User: How does this 84-residue minibinder sit on its target, ADAMTS-like protein 3 from Cervidae?

Target, possibly a single domain: MGRELEDLEEVPPGNVLETFWELGNWTHCSATCGHLGAQVQRPQCLMANGQEVSEAFCDQLRKPRAAFQPCNIRDCPPRWLTGTWSECSVSCGEGFRSRQVTCKRTRANGTVQALPPRVCIPRDRPLGRRPCSSHPCVQGLVEQGNQVMLTNLVF

Starting design: MSRLSRRQRRELRRELRRRLREPTQASFFELLQDLADMELSEEEIEAIRRIVAAVREGRYDEIEDLEEEYEVDEVVLEVLREEQ

Backbone model:
Amino acid sequence: MGRELEDLEEVPPGNVLETFWELGNWTHCSATCGHLGAQVQRPQCLMANGQEVSEAFCDQLRKPRAAFQPCNIRDCPPRWLTGTWSECSVSCGEGFRSRQVTCKRTRANGTVQALPPRVCIPRDRPLGRRPCSSHPCVQGLVEQGNQVMLTNLVF
Amino acid sequence: MSRLSRRQRRELRRELRRRLREPTQASFFELLQDLADMELSEEEIEAIRRIVAAVREGRYDEIEDLEEEYEVDEVVLEVLREEQ
Repeated sequence: MGRELEDLEEVPPGNVLETFWELGNWTHCSATCGHLGAQVQRPQCLMANGQEVSEAFCDQLRKPRAAFQPCNIRDCPPRWLTGTWSECSVSCGEGFRSRQVTCKRTRANGTVQALPPRVCIPRDRPLGRRPCSSHPCVQGLVEQGNQVMLTNLVF
Repeated sequence: MSRLSRRQRRELRRELRRRLREPTQASFFELLQDLADMELSEEEIEAIRRIVAAVREGRYDEIEDLEEEYEVDEVVLEVLREEQ
């Protein structure tokens, strides 16, 4: 009958359970190498029995800051990096797009070092080119660069 | 994933610009702390962390994949485009 807010599984308004803040466990590291790997301990709201509860049950004015620390700060092995895909080589019909493919590694000191292609594994090399298609070229109209022209078919 | 308020977007834009101006490890960790203080969702913080790390390490191709994986607020992409 009187099962309003007080009958919910939430703590009634105006009553405070004995709760306290504690930093949780460190997360796993966000990276395996490089200079930006991070792990964090976030605050969690606990009851006296160690059970975690919603943060709403703890005093928000006493919430500790999350703790961050570097992890796995070391040179990365070489890897293939790709640039962004170019626009399609044609404005109508079928053509190709391309992107740069480079061998690089991230150093622990924060630099990204360019390396000769032979240093990276050839089997892992990403494609630098792929097909693309656009609307069909219409009869008597073709696109040459940035214009649509009547009469000549180029491509 | 929750939509950011106008106030949250303004604060996020300010902090991203401030921290990205100095591309050091220290500024990156200070950014992570600032994000944690803004009451952003864990998912939003993770998205920003991954995108900023990718930019700083030259992995620009990963940004499109990250945009698809996370519902990233446009303010983040706007600031990153300014810094490129």

Model: Every structure and effect described here is computed by a prediction model, not measured.

On binder helix 2, Q25 hydrogen-bonds to the backbone of target H35, F28 rests on target L36, and F29 covers target A38, Q69 and P70. Binder L32, Q33 and A36 gather around target F68. Q33 also meets target R65 and the A66 backbone, while binder D37 forms a salt bridge with that arginine.

On helix 3, binder E42 pairs with target R42, R49 hydrogen-bonds to target S30, R56 lies against target L36, and E57 touches target T106. Further along, binder R59 contacts target L81, D61 hydrogen-bonds to target T82, and E62 pairs with target R79, which is also near the like-charged R59.

User: What does the first step, E67I, do to the binder?

Model: It is predicted to impair binding severely. Binder E67, on helix 4, has no steady target contact, yet the variant cannot be placed reliably. The contacts do not explain this.

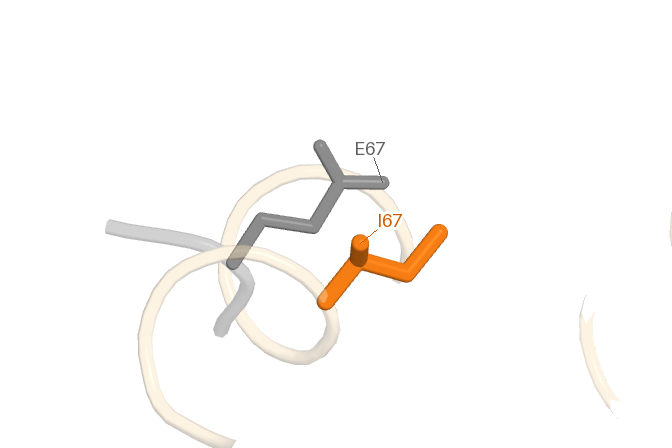
E67I, with no target residue near enough to draw; close-ups show old side chains in gray, new ones in orange and target residues in blue. In every panel, a dashed line is a polar contact in that particular model; the description keeps to bonds found in a majority of the models.

User: What about Q25G?

Model: It comes out far behind the starting design in the prediction, with no dependable pose. Glycine has no side chain to bond to the target H35 backbone, and its flexibility may also loosen helix 2.

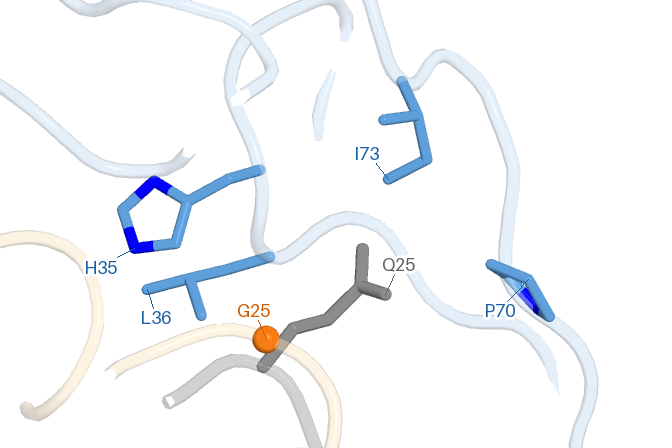
Q25G beside target H35, L36, P70 and I73.

User: And E30A/L32P/Q33N/R59A?

Model: This set is predicted to diminish binding greatly, leaving the pose uncertain. Proline may disrupt helix 2 where it meets target F68, asparagine shortens the reach toward target A66, and alanine removes the side chain touching target L81. Binder E30 has no steady contact. The blame cannot be divided among them.

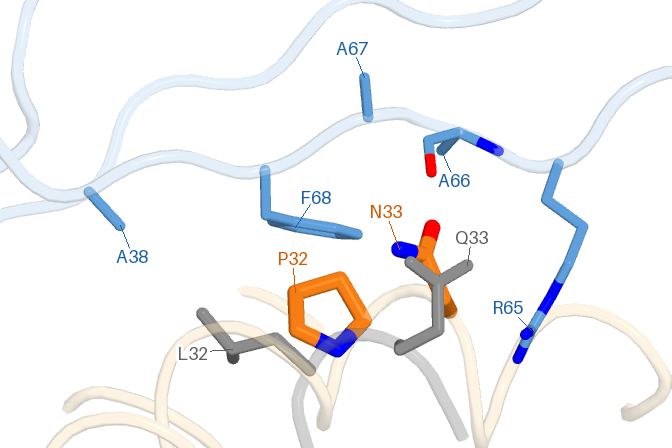
Q33N and L32P overlaid on the earlier pose, near target R65, A66 and F68.

User: How does Q25F fare?

Model: It falls far behind in the prediction and finds no clear placement. Phenylalanine supplies bulk but, like glycine, cannot make the side-chain hydrogen bond to target H35, suggesting that the glutamine amide matters.

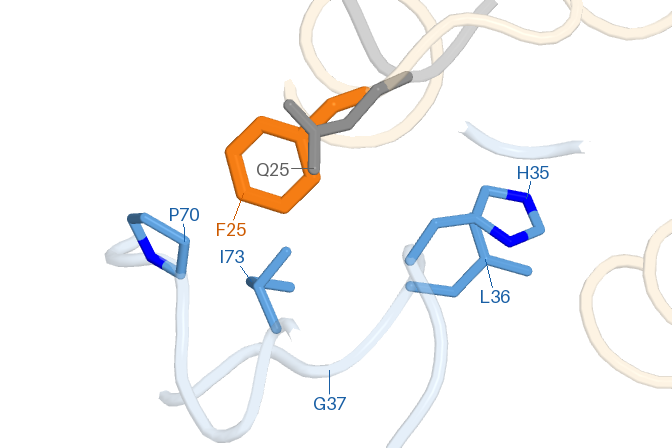
Q25F near target H35, L36, P70 and I73.

User: What happens with F28D/Q33K/R49K/E57Y?

Model: Together they are predicted to impair binding heavily, and no reliable pose emerges. F28D puts a charge against hydrophobic target L36, while Q33K brings a positive charge toward target R65. Either could hurt, as could the changes facing target S30 and T106.

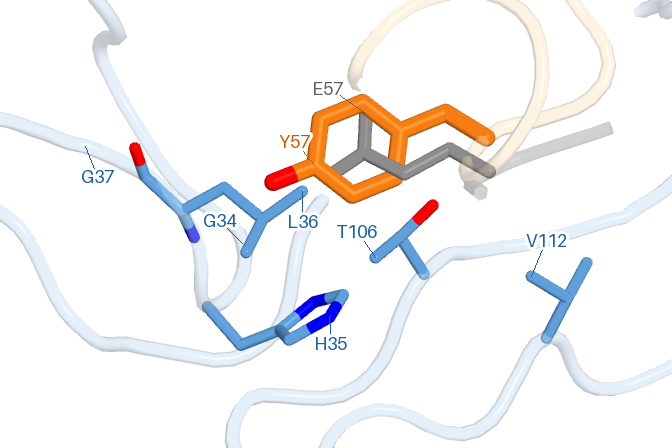
E57Y overlaid on the earlier pose, near target H35, L36, T106 and V112.

User: What does L77V do?

Model: It is predicted to improve binding and becomes the running best. Neither leucine nor valine at this helix 5 position touches the target steadily, so the effect may be indirect, perhaps through the binder's own packing.

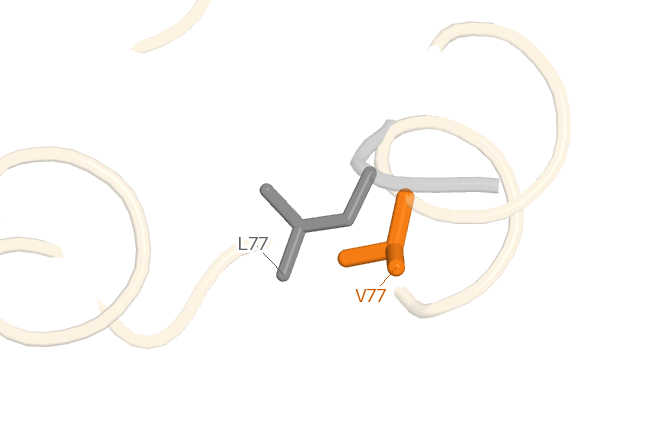
L77V, with no target residue close enough to draw.

User: With V77 carried forward, what about E57Q?

Model: The prediction puts it far behind the running best. Binder E57 now lies against target L36 and T106. Glutamine keeps its size and drops the charge, but the pose becomes uncertain, which those contacts do not explain.

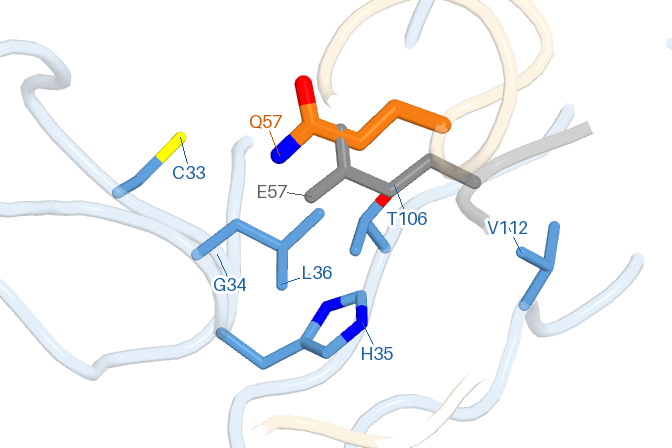
E57Q near target H35, L36, T106 and V112.

User: And Q25M/L32A/E57T/E62F?

Model: These are predicted to diminish binding sharply, with no trustworthy pose. They remove the amide bonded to target H35 and the charge paired with target R79, and shorten the side chains on target F68 and T106. Several losses may add up.

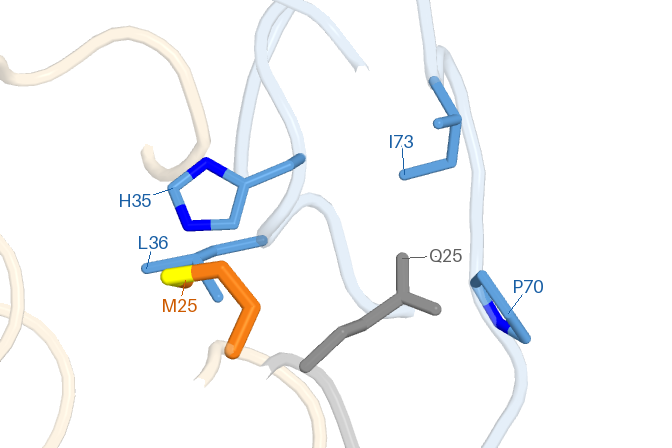
Q25M overlaid on the earlier pose, near target H35, L36, P70 and I73.

User: How does L32M do alone?

Model: It comes out far behind in the prediction, and its placement is unresolved. Methionine is still hydrophobic, so the fit against target F68 may depend on leucine's particular branched shape.

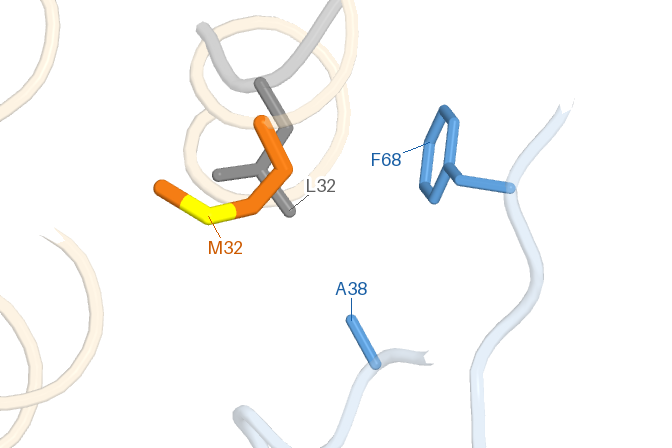
L32M beside target A38 and F68.

User: What about A53V?

Model: It is predicted to impair binding strongly. On helix 3, alanine only grazes target L36, whereas valine presses against it, but binder R49 loses its hydrogen bond to target S30. The added bulk may shift the helix, so a new contact need not be a gain.

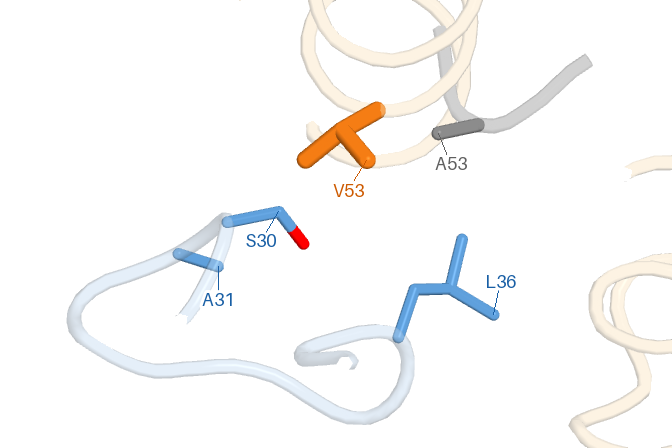
A53V near target S30, A31 and L36.

User: And F29Y/E57N/R59P?

Model: This trio lands far behind in the prediction, without a settled pose. Tyrosine adds a hydroxyl where binder F29 nestles among target A38, F68, Q69 and P70. Asparagine shortens position 57, and proline constrains the binder's loop. Any of these could be responsible.

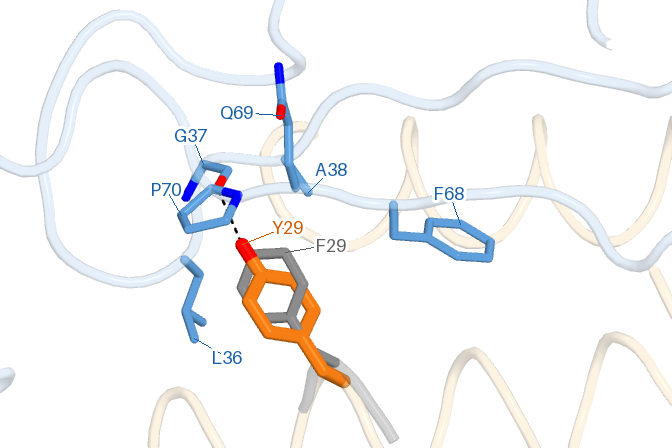
F29Y among target A38, F68, Q69 and P70.

User: What does A36Y/D61G/E67I do?

Model: It is predicted to boost binding, and all three mutations join the running best. Where binder A36 touches only target F68, tyrosine also reaches target V40, R42 and A66, plausibly filling spare room. Glycine trades the D61 contacts with target T82 for a hydrogen bond between backbones. Binder I67 has no steady contact and is carried along despite its poor result alone. No single mutation can be credited.

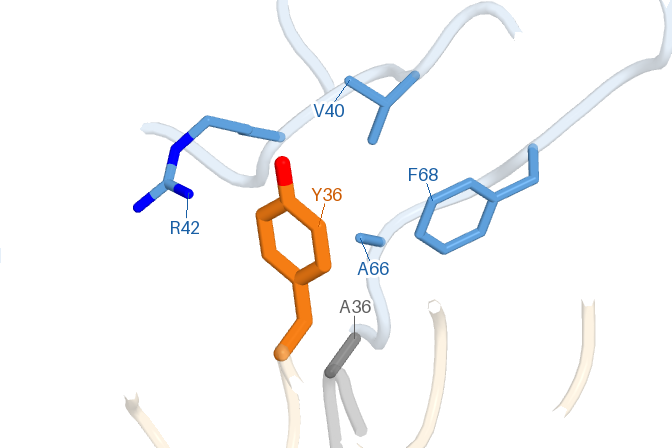
A36Y among target V40, R42, A66 and F68.

User: How about E68R on that design?

Model: Predicted binding is essentially unchanged, so the binder keeps E68. Neither side chain at this helix 4 position engages the target steadily, which fits the indifference to charge reversal.

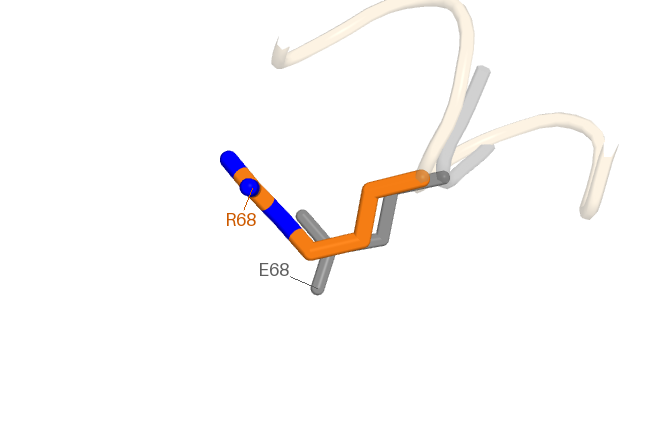
E68R, with no target residue within drawing range.

User: And Q33R/Y36V/G61D?

Model: The combination is predicted to diminish binding greatly. Binder R33 retains contact with target F68 but sits near the like-charged target R65. Valine only skims the patch that tyrosine covers, and D61 gives up the backbone bond to target T82. Binder F29 also loses target Q69, and R59 loses target L81, suggesting a wider shift.

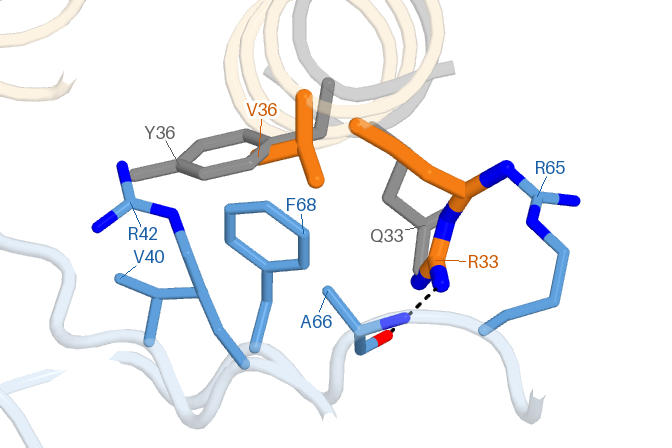
Q33R and Y36V near target R42, R65, A66 and F68.

User: What happens with L32F/E42D/E62D?

Model: It comes out far behind in the prediction. Both aspartates keep their salt bridges, to target R42 and R79, and F32 still meets target F68, but binder F29 loses target Q69. A bulkier ring or shorter acids may strain the fit even while keeping their partners.

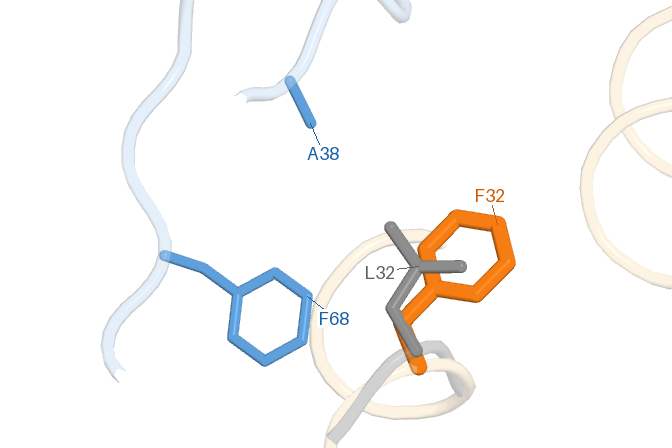
L32F beside target A38 and F68.

User: What does E57Q do on the current running best?

Model: It is predicted to impair binding, though less severely than before, and is not kept. Glutamine touches target L36 and T106 just as glutamate does, so the contacts offer no explanation.

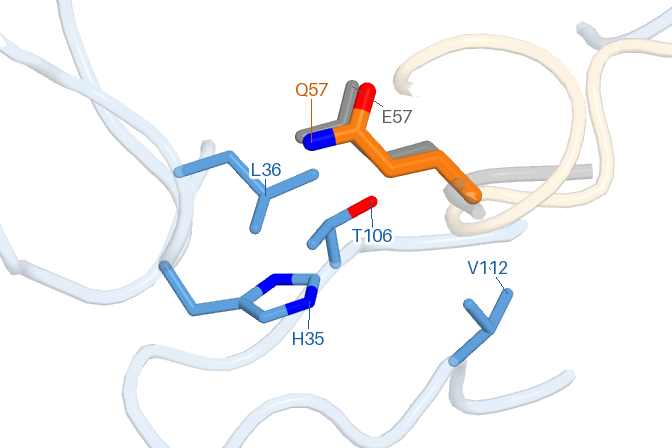
E57Q beside target H35, L36, T106 and V112.

User: And Y36H/D37I/E57D/E62R?

Model: The prediction places this far behind, with no reliable pose. D37I removes the charge paired with target R65, and E62R turns attraction to target R79 into likely repulsion. The smaller side chains at binder positions 36 and 57 may contribute too.

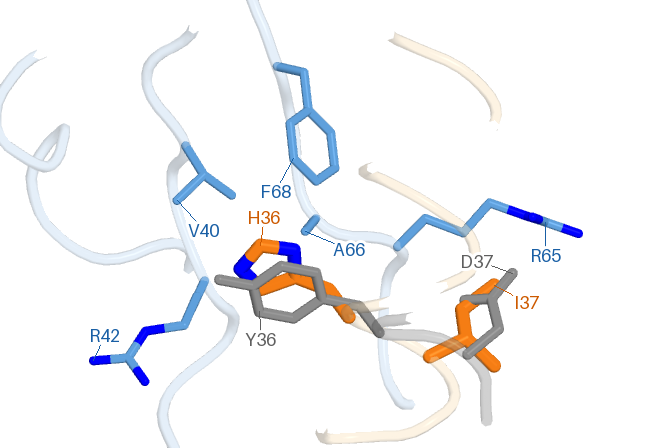
Y36H and D37I near target R42, R65, A66 and F68.

User: What about Y36W/E44D/R56Y/E57Q?

Model: It comes out ahead in the prediction and becomes the running best. Tryptophan covers target R42, A66 and F68, though no longer V40. Binder Y56 offers target L36 an aromatic face, plausibly a better partner than arginine, and Q57 adds target H35 to its contacts. Binder position 44 stays out of steady contact. Since E57Q alone does worse, the other mutations probably offset its cost or change its surroundings.

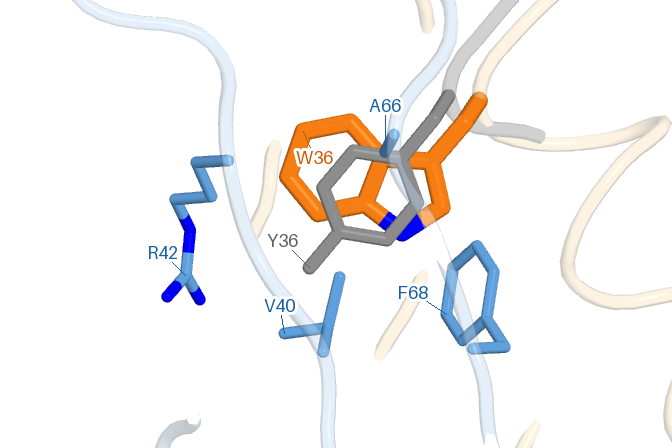
Y36W among target V40, R42, A66 and F68.

User: How does L32F fare alone on that design?

Model: It is predicted to diminish binding sharply and is dropped. The ring touches target A38 as well as F68, and binder R49 gains a hydrogen bond to target S30. However, binder F29 loses target F68, and Q33 loses its bond to the target A66 backbone. The larger residue seems to crowd its neighbors.

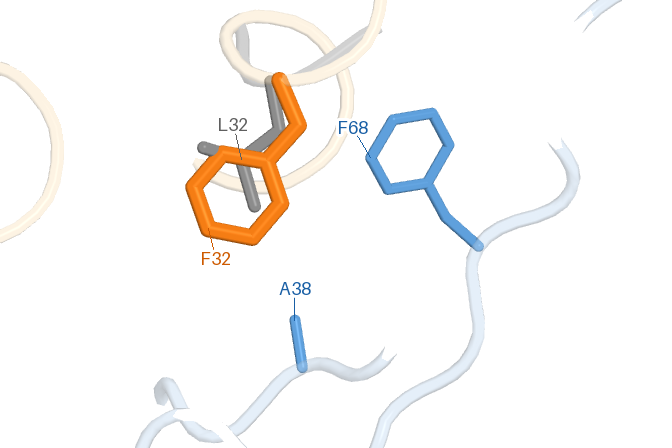
L32F next to target A38 and F68.

User: Which design is best overall, and what does this target want from a binder?

Model: The best carries A36W/E44D/R56Y/E57Q/D61G/E67I/L77V and comes out far ahead of the start in the prediction, with a confidently modelled interface.

Its sequence: MSRLSRRQRRELRRELRRRLREPTQASFFELLQDLWDMELSEEDIEAIRRIVAAVYQGRYGEIEDLIEEYEVDEVVVEVLREEQ

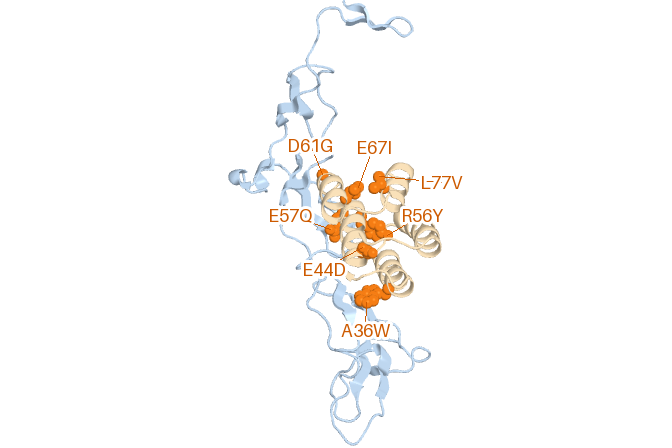
The final complex, with the target pale blue, the binder pale orange and side chains that differ from the start as orange spheres.

The predictions favor a hydrophobic face on binder helix 2: F28 on target L36, and F29, L32 and a large aromatic at 36 around target F68. Polar partners surround it, with binder Q25 and Q33 bonding to the target backbone and acids at 37, 42 and 62 facing target R65, R42 and R79. Binder Y56 on target L36 and G61 against target T82 also appear suitable, although, like the aromatic at 36, they are supported only in combinations.

The clearest things to avoid are replacing binder Q25 or L32 and enlarging A53 to valine. The combined steps also argue against proline in helix 2, positive charges facing the target's arginines, and changing E57 without accommodating mutations elsewhere.